Mutating a minibinder against a PD-(D/E)XK nuclease family transposase

The target is a PD-(D/E)XK nuclease family transposase from Desulfotomaculaceae, possibly just one domain of it.

Target sequence: MLYLNNLEGKEMEAIAMENPGIKKALTIEQIFLKDKKERRLYELREKAYRDELSALAGARAEGEARGEARGRQEAICKYLEARFGDASLGLQEKVRQYNELEKLDMLINKIYTAASLEEAGAIINGI

Starting binder sequence: MTEEEIYSEAFYLFLEYMADMGGQNLDLDTLDDFLEPRIAQYSEDEQDQIYAIAFRELVRHLN

Co-folded model of the target and the binder:
Amino acid sequence: MLYLNNLEGKEMEAIAMENPGIKKALTIEQIFLKDKKERRLYELREKAYRDELSALAGARAEGEARGEARGRQEAICKYLEARFGDASLGLQEKVRQYNELEKLDMLINKIYTAASLEEAGAIINGI
Amino acid sequence: MTEEEIYSEAFYLFLEYMADMGGQNLDLDTLDDFLEPRIAQYSEDEQDQIYAIAFRELVRHLN
Repeated sequence: MLYLNNLEGKEMEAIAMENPGIKKALTIEQIFLKDKKERRLYELREKAYRDELSALAGARAEGEARGEARGRQEAICKYLEARFGDASLGLQEKVRQYNELEKLDMLINKIYTAASLEEAGAIINGI
Repeated sequence: MTEEEIYSEAFYLFLEYMADMGGQNLDLDTLDDFLEPRIAQYSEDEQDQIYAIAFRELVRHLN
């Protein structure tokens, strides 16, 4: 007799193929987990719409979100490094000097349109 | 992951999504499909936070 909780995936699959009751239980569990995930993602989508409506009403004014500026700076710098390599180091240093969320938001929404390092520089310097 | 790392990852993945799509076919379904395989290594709570931040950014972009 095999202990189901201690088996690796390939062994579990093989046993399920030989044992219809086990196969059915595994399928039901997978369906339940899939449904739970889909409900969670639906709720997150609805939250995103509500949060944008709150921001438009001015609810997100004022305080610095702790990760909002630094998170954007780091993401933009990672993007520049991945796309342009070391040639973008100067632009990366400039991005780290921008602490205004409005400028960082503009970069997040525009920097992907740059076809070259020169265009990336024009976008970064023009904000 | 720290809070800062979660924000950085979410913004980075949003940037990569925008670049991959070329600014086309932007909706929550395509963003969901883009994120799912790329965040599977994180805990459920971390995945939810990344989804929440990235979905927010897309909704803002579309408005």

Every structure and every change in binding described here comes from prediction, and none from measurement.

The first step is Y12E+Q47E. Here's my read on it: probably a large loss in affinity. Tyr12, in the binder's first helix, lies against target Ala75, Lys78 and Tyr79. Glu12 keeps Ala75 and forms a salt bridge with Lys78, but no longer reaches Tyr79, and binder Glu9 loses its own bridge to that lysine. Position 47, in the third helix, has no lasting target contact either way. Giving up aromatic packing merely to relocate a salt bridge looks like the cause, though the two mutations are not separated. The starting design remains the baseline.

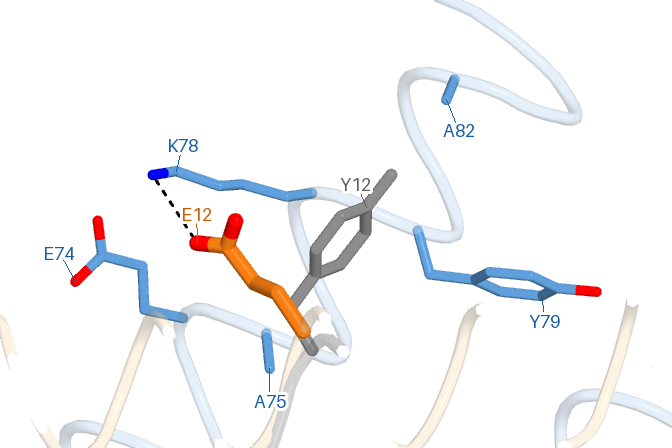
Y12E near target Ala75, Lys78 and Tyr79, with the old side chain in gray, the new one in orange and target residues in blue. The close-ups each come from a single predicted structure, whose polar contacts are dashed; some don't hold up in repeat predictions, and the text doesn't count them.

Next comes E4R+E57A. The predicted verdict is greatly reduced binding. Near the start of the first helix, binder Glu4 rests on target Arg70; Arg4 keeps that contact and adds a salt bridge to target Glu74. In the third helix, binder Glu57 pairs with target Arg72 while sitting near the like-charged Asp105, and Ala57 engages neither. Binder Phe11 also shifts from target Glu68 and Gly71 toward Ile108. Losing the partner for Arg72 may outweigh the new bridge, but either mutation could be responsible. Neither is kept.

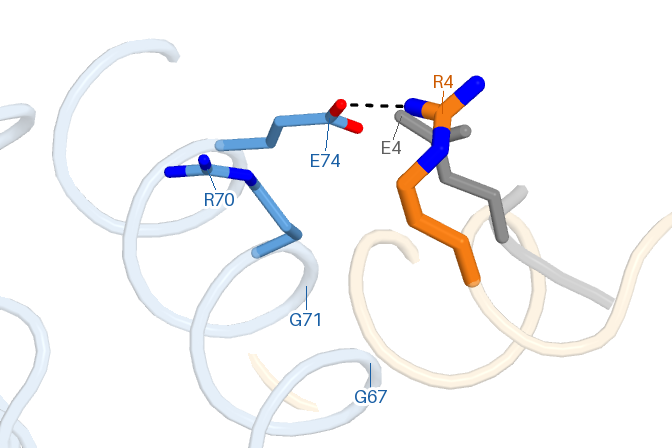
E4R beside target Arg70 and Glu74.

With L15Y introduced, the binder's predicted affinity falls sharply. Leu15 projects from the first helix into a hydrophobic patch formed by target Ile76, Tyr79, Ile108 and Ile111. The tyrosine variant cannot be placed reliably on the target, so its contacts are unknown. A plausible inference is that a space suited to leucine cannot take a longer, rigid ring with a polar hydroxyl. Leu15 stays.

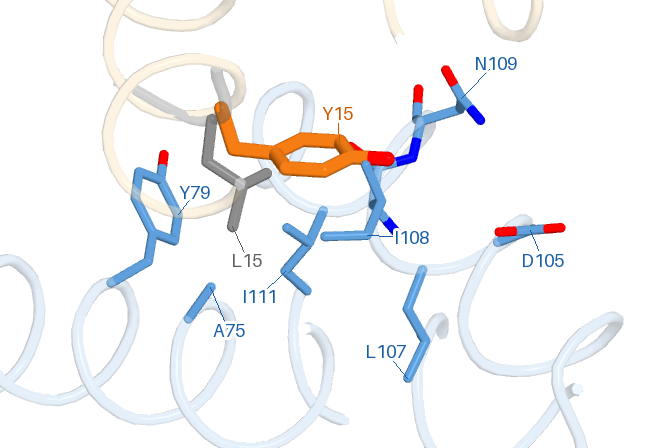
L15Y overlaid on the earlier design's pose, near target Tyr79, Ile108 and Ile111.

Bottom line on S8N+N63Y: much poorer predicted binding. Ser8, in the binder's first helix, touches target Glu74, and so does Asn8. At the binder's C-terminus, Asn63 grazes target Glu52, while Tyr63 finds no stable partner. Elsewhere, binder Asp29 loses its salt bridge to target Arg45, binder Glu57 comes near the like-charged target Glu68, and binder Phe11 gains target Ile108. Those electrostatic shifts may contribute, but the contacts at the mutated positions do not explain so large a drop. The baseline is unchanged.

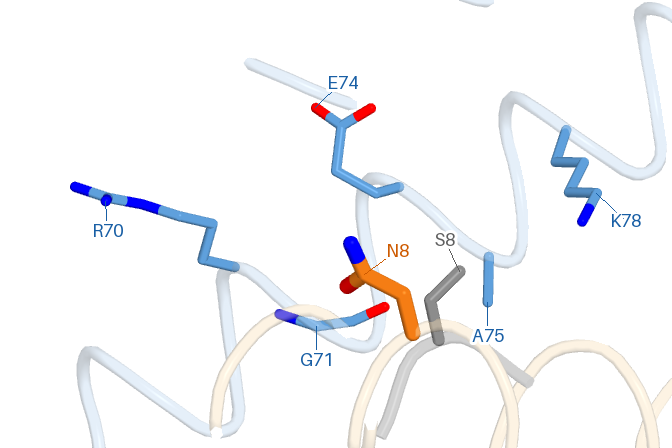
S8N near target Gly71, Glu74 and Ala75.

Grafting M18L+E36D onto the baseline improves its predicted grip on the target. In the binder's first helix, Leu18 packs against target Tyr112 just as Met18 does. In the second helix, shortening Glu36 to aspartate moves its salt bridge from target Lys37 to Arg40. Binder Asp29 loses its bridge to target Arg45, and binder Val59 leaves target Tyr49. Leucine is less flexible than methionine and may pay less to settle against the ring, but the gain cannot be assigned to either mutation. Both enter the baseline.

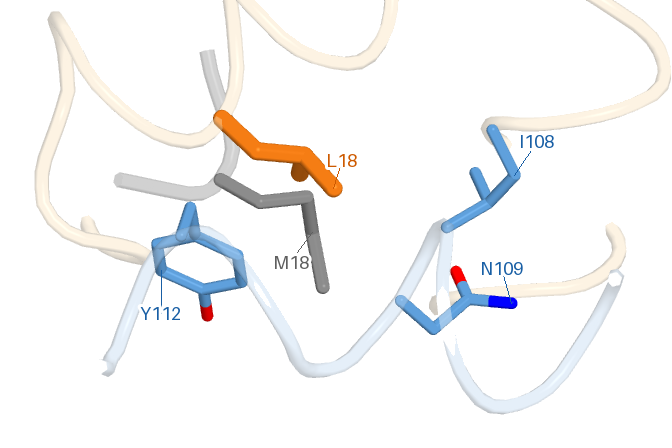
M18L near target Ile108, Asn109 and Tyr112.

My read on F55K is a probable gain in affinity. In the current baseline, Phe55 of the binder's third helix only brushes target Arg45, and Lys55 has no persistent target contact. Binder Ser8 now packs against target Gly71. The benefit seems indirect: replacing an underused hydrophobic ring with a residue comfortable in water may favor the pose in which the first helix sits closely. F55K is carried forward, so the baseline now holds M18L+E36D+F55K.

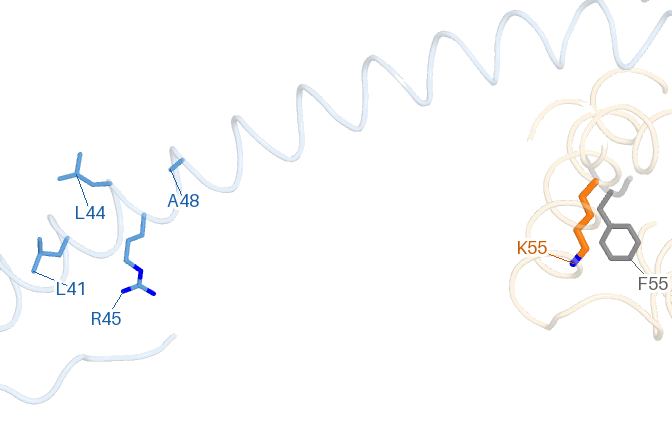
F55K near target Leu44 and Arg45.

The computed verdict on Y7Q+Y12R is strongly reduced binding. Binder Tyr7 lies along target Glu64, Gly67 and Glu68, whereas Gln7 only skims Glu68, Gly71 and Arg72. Arg12 retains target Ala75 and Lys78 but loses Tyr79, as Glu12 did, and brings a positive charge beside the lysine. Binder Phe11 also slips off target Glu68 and Gly71, and binder Leu15 off target Ile108. Flexible polar side chains appear to be poor substitutes for these flat rings, although each mutation's share is unknown. Both tyrosines stay.

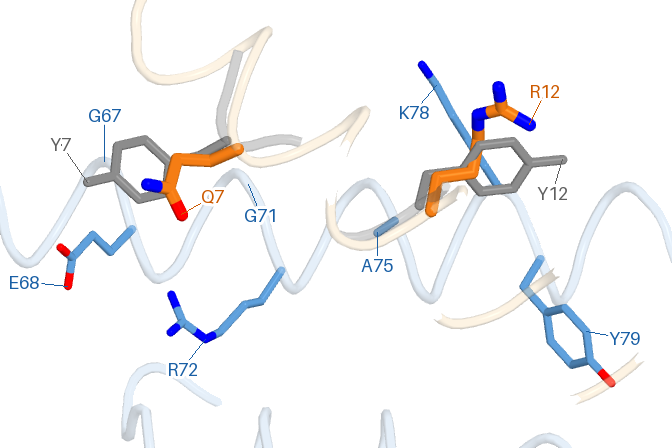
Y7Q+Y12R along target Gly67, Glu68, Lys78 and Tyr79.

With A19W introduced, predicted affinity holds about steady. Ala19, late in the binder's first helix, touches target Tyr79. Trp19 keeps this contact and extends to target Arg83, while binder Leu15 picks up target Ile76 and binder His61 picks up target Tyr112. There seems to be room for a large ring here, yet the added contact brings no clear benefit. The baseline keeps alanine.

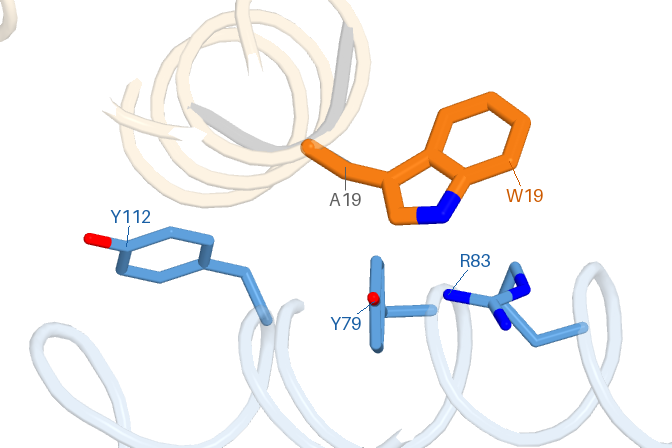
A19W near target Tyr79 and Arg83, with the old binder overlaid on the new pose.

The bottom line on F11L is poorer predicted binding. Phe11, in the middle of the binder's first helix, spans target Glu68, Gly71 and Arg72; Leu11 holds only Arg72. Binder Tyr7 moves from target Gly67 toward Gly71 and hydrogen-bonds to Arg72, and binder Glu4 loses target Arg70. Glycine leaves a shallow hollow on a helix, which a flat ring probably covers better than a branched leucine does. Phe11 is retained.

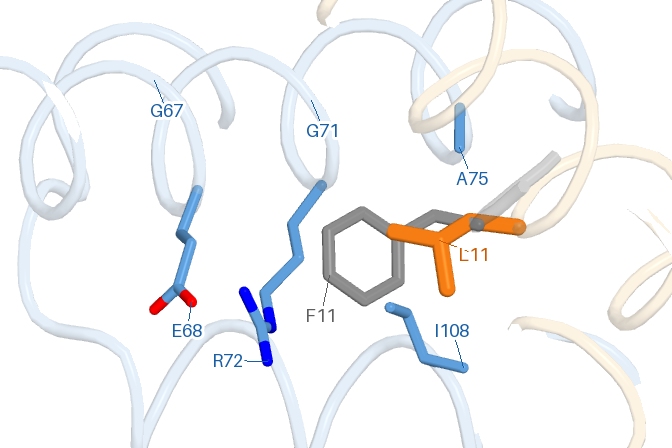
F11L near target Glu68, Gly71 and Arg72.

Grafting R56Q onto the baseline greatly loosens its modelled grip. Arg56, in the binder's third helix, forms a salt bridge with target Glu68, despite lying near target Arg72. Neutral Gln56 makes no sustained contact with the target. The first helix adjusts too, with target Ile108 now touching binder Phe11 instead of Leu15. This single mutation suggests that the bridge to Glu68 is worth considerably more than relief from the nearby positive charge. Arg56 stays.

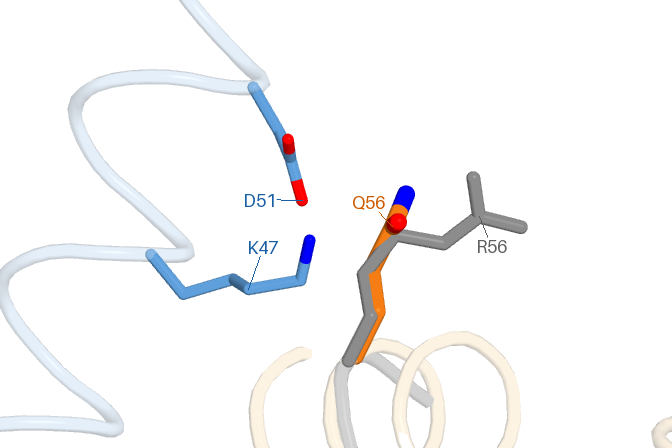
R56Q with target Lys47 and Asp51, the old binder overlaid on the new pose.

Here's my read on Y7R: probably a large loss in affinity. Binder Tyr7 covers target Glu64, Gly67 and Glu68, and the arginine variant yields no trustworthy bound arrangement. Arginine might seem a natural match for those glutamates, but the result agrees with the earlier pair containing Y7Q. I infer that this spot needs a ring lying over Gly67 more than it needs a complementary charge. The mutation is dropped.

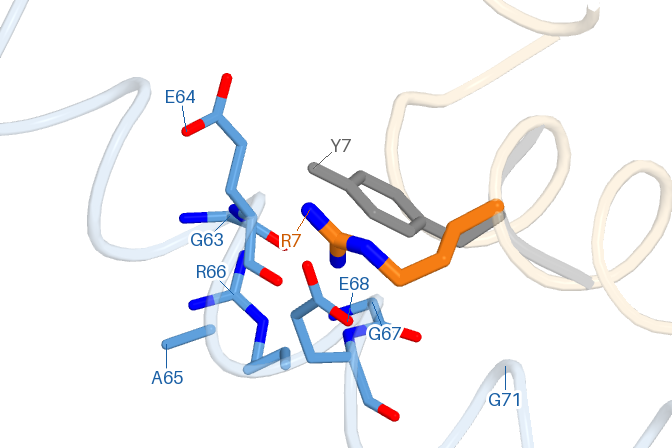
Y7R overlaid on the earlier design's pose, near target Glu64, Gly67 and Glu68.

The verdict on F14W+E16D is essentially unchanged predicted binding. Both positions lie in the binder's first helix. Phe14 packs on target Ile108, while Trp14 instead hydrogen-bonds to target Asn109. Glu16 makes only glancing contact with target Tyr79, and the shorter Asp16 loses it. Binder Phe11 now reaches Ile108, which may make up for the packing given up at position 14, and binder Ser8 leaves target Gly71. With no net gain, neither mutation is adopted.

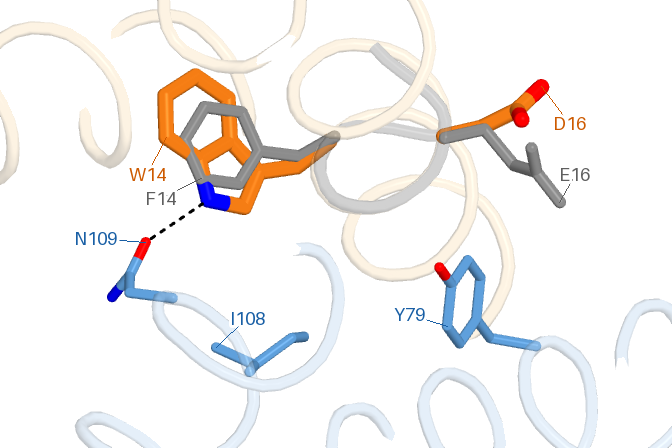
F14W+E16D near target Tyr79, Ile108 and Asn109.

With G23Y+E57D introduced, computed affinity drops steeply. Gly23, in the loop after the binder's first helix, lightly touches target Tyr112, and binder Glu57 bridges to target Arg72. The variant has no dependable pose to inspect. Tyrosine could crowd the loop or restrict a turn that needs glycine, and aspartate could be too short for the bridge. This is the second large predicted loss involving position 57, but each comes with another mutation. The baseline stands.

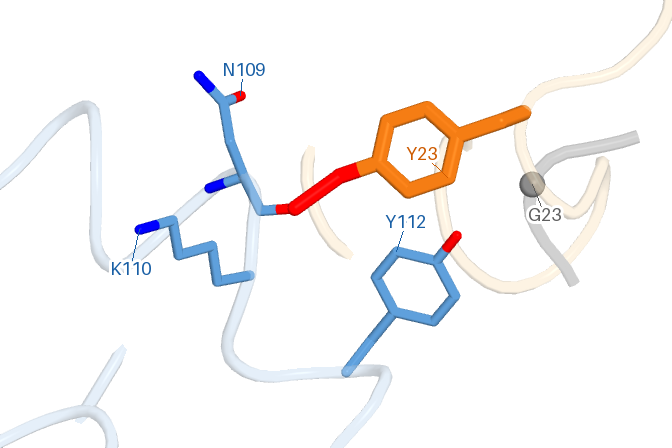
G23Y near target Asn109, Lys110 and Tyr112.

Bottom line on S8E: predicted binding is about the same. Binder Ser8 rests against target Gly71, while Glu8 packs on target Glu74, placing like charges together. Binder Glu4 moves from target Arg70 to a salt bridge with Arg66, which may offset the repulsion, and binder Leu15 loses target Ile108. Tolerance of glutamate suggests that size alone does not explain the earlier result with S8N+N63Y. Serine is kept.

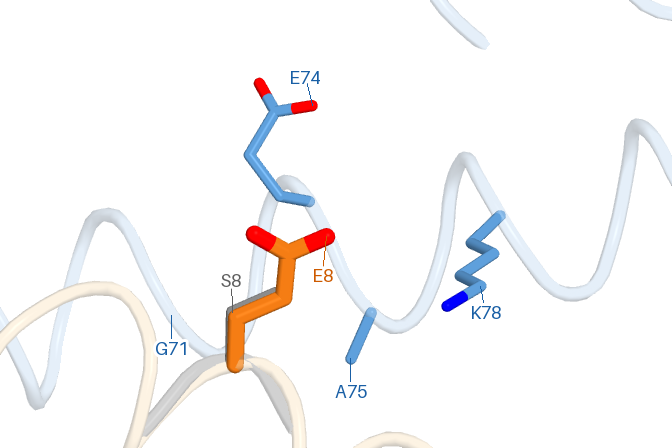
S8E near target Gly71, Glu74 and Lys78.

Grafting E4W+G23A onto the baseline markedly weakens its predicted hold on the target. Binder Trp4 keeps the contact Glu4 makes with target Arg70 and adds target Glu74, while Ala23 loses the loop's faint contact with target Tyr112. Binder Phe11 trades target Glu68 for Ile108, and binder Tyr7 gains a hydrogen bond to Glu68. Removing a negative charge near Arg70 could hurt, as could stiffening the loop. Both ideas fit the earlier pairs involving these positions, but neither is isolated. Both mutations are discarded.

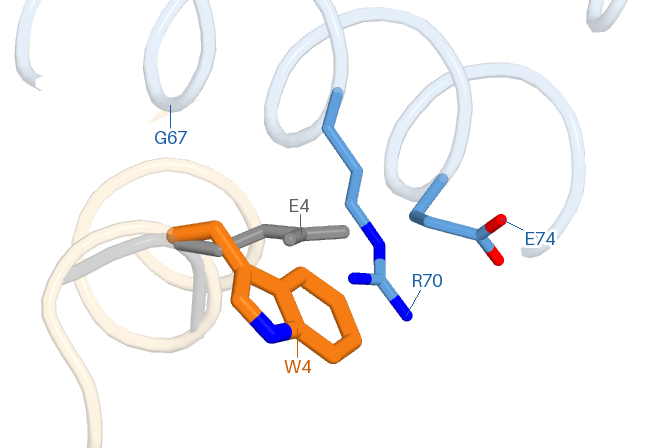
E4W near target Arg70 and Glu74, with the old binder overlaid on the new pose.

My read on A19L is a probable loss in affinity. Binder Leu19 extends the contact Ala19 makes with target Tyr79 to include Arg83, and binder Tyr51 gains target Arg40. Tryptophan reaches the same residues from position 19 without a predicted penalty, so bulk alone is not the cause, and the contacts leave the difference unexplained. Ala19 stays.

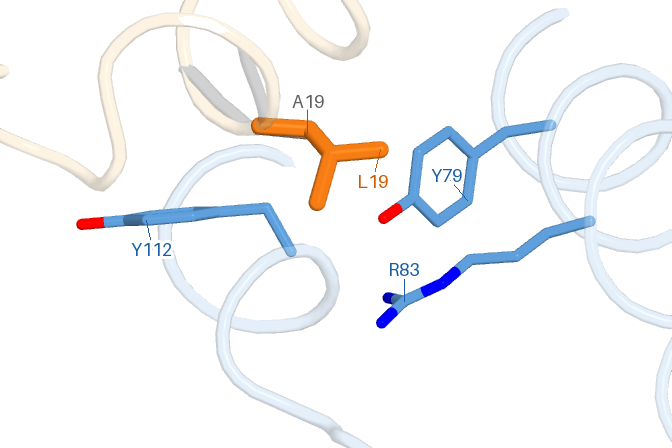
A19L near target Tyr79 and Arg83, with the old binder overlaid on the new pose.

The best design overall carries M18L+E36D+F55K. It is predicted to bind better than the starting design, and its interface is modelled with confidence.

Final binder sequence: MTEEEIYSEAFYLFLEYLADMGGQNLDLDTLDDFLDPRIAQYSEDEQDQIYAIAKRELVRHLN

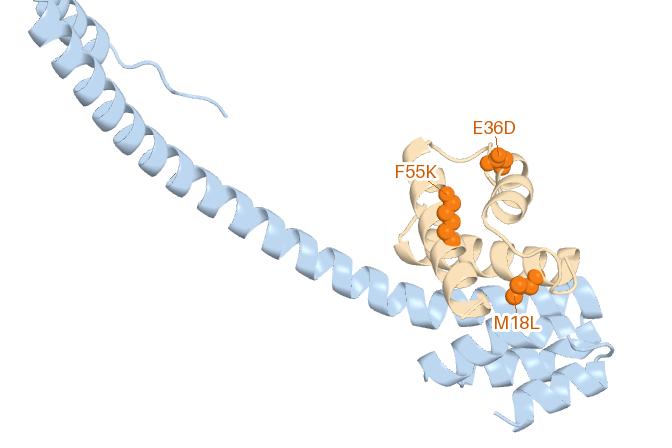
The final complex, with the target in pale blue, the binder in pale orange and the side chains that differ from the start as orange spheres.

For this target, the predictions favor a first helix that lays flat rings over the target's small residues: Tyr7 over Gly67, Phe11 over Gly71 and Tyr12 over Ala75 and Tyr79. Further along they favor compact hydrophobic side chains, with binder Leu15 among target Tyr79, Ile108 and Ile111, and binder Leu18 against target Tyr112. Single mutations support positions 7, 11 and 15, while the evidence for 12 and 18 comes from pairs.

From the third helix, they favor a long, positively charged side chain at 56 to meet target Glu68 and, less certainly, glutamate at 57 to meet target Arg72. Binder Arg60 and His61 also engage target Asp105 and Asn109, and binder Glu9 pairs with target Lys78, though these positions are untested. The early contacts between target Lys37 and Glu52 are absent from the final interface, and lysine is preferred to phenylalanine at binder position 55.

The predictions argue against trading the first helix's rings for charged or smaller residues, putting tyrosine at 15, or neutralizing 56. They give no reason to enlarge Ala19, and tentatively support leaving Glu4 and Gly23 alone.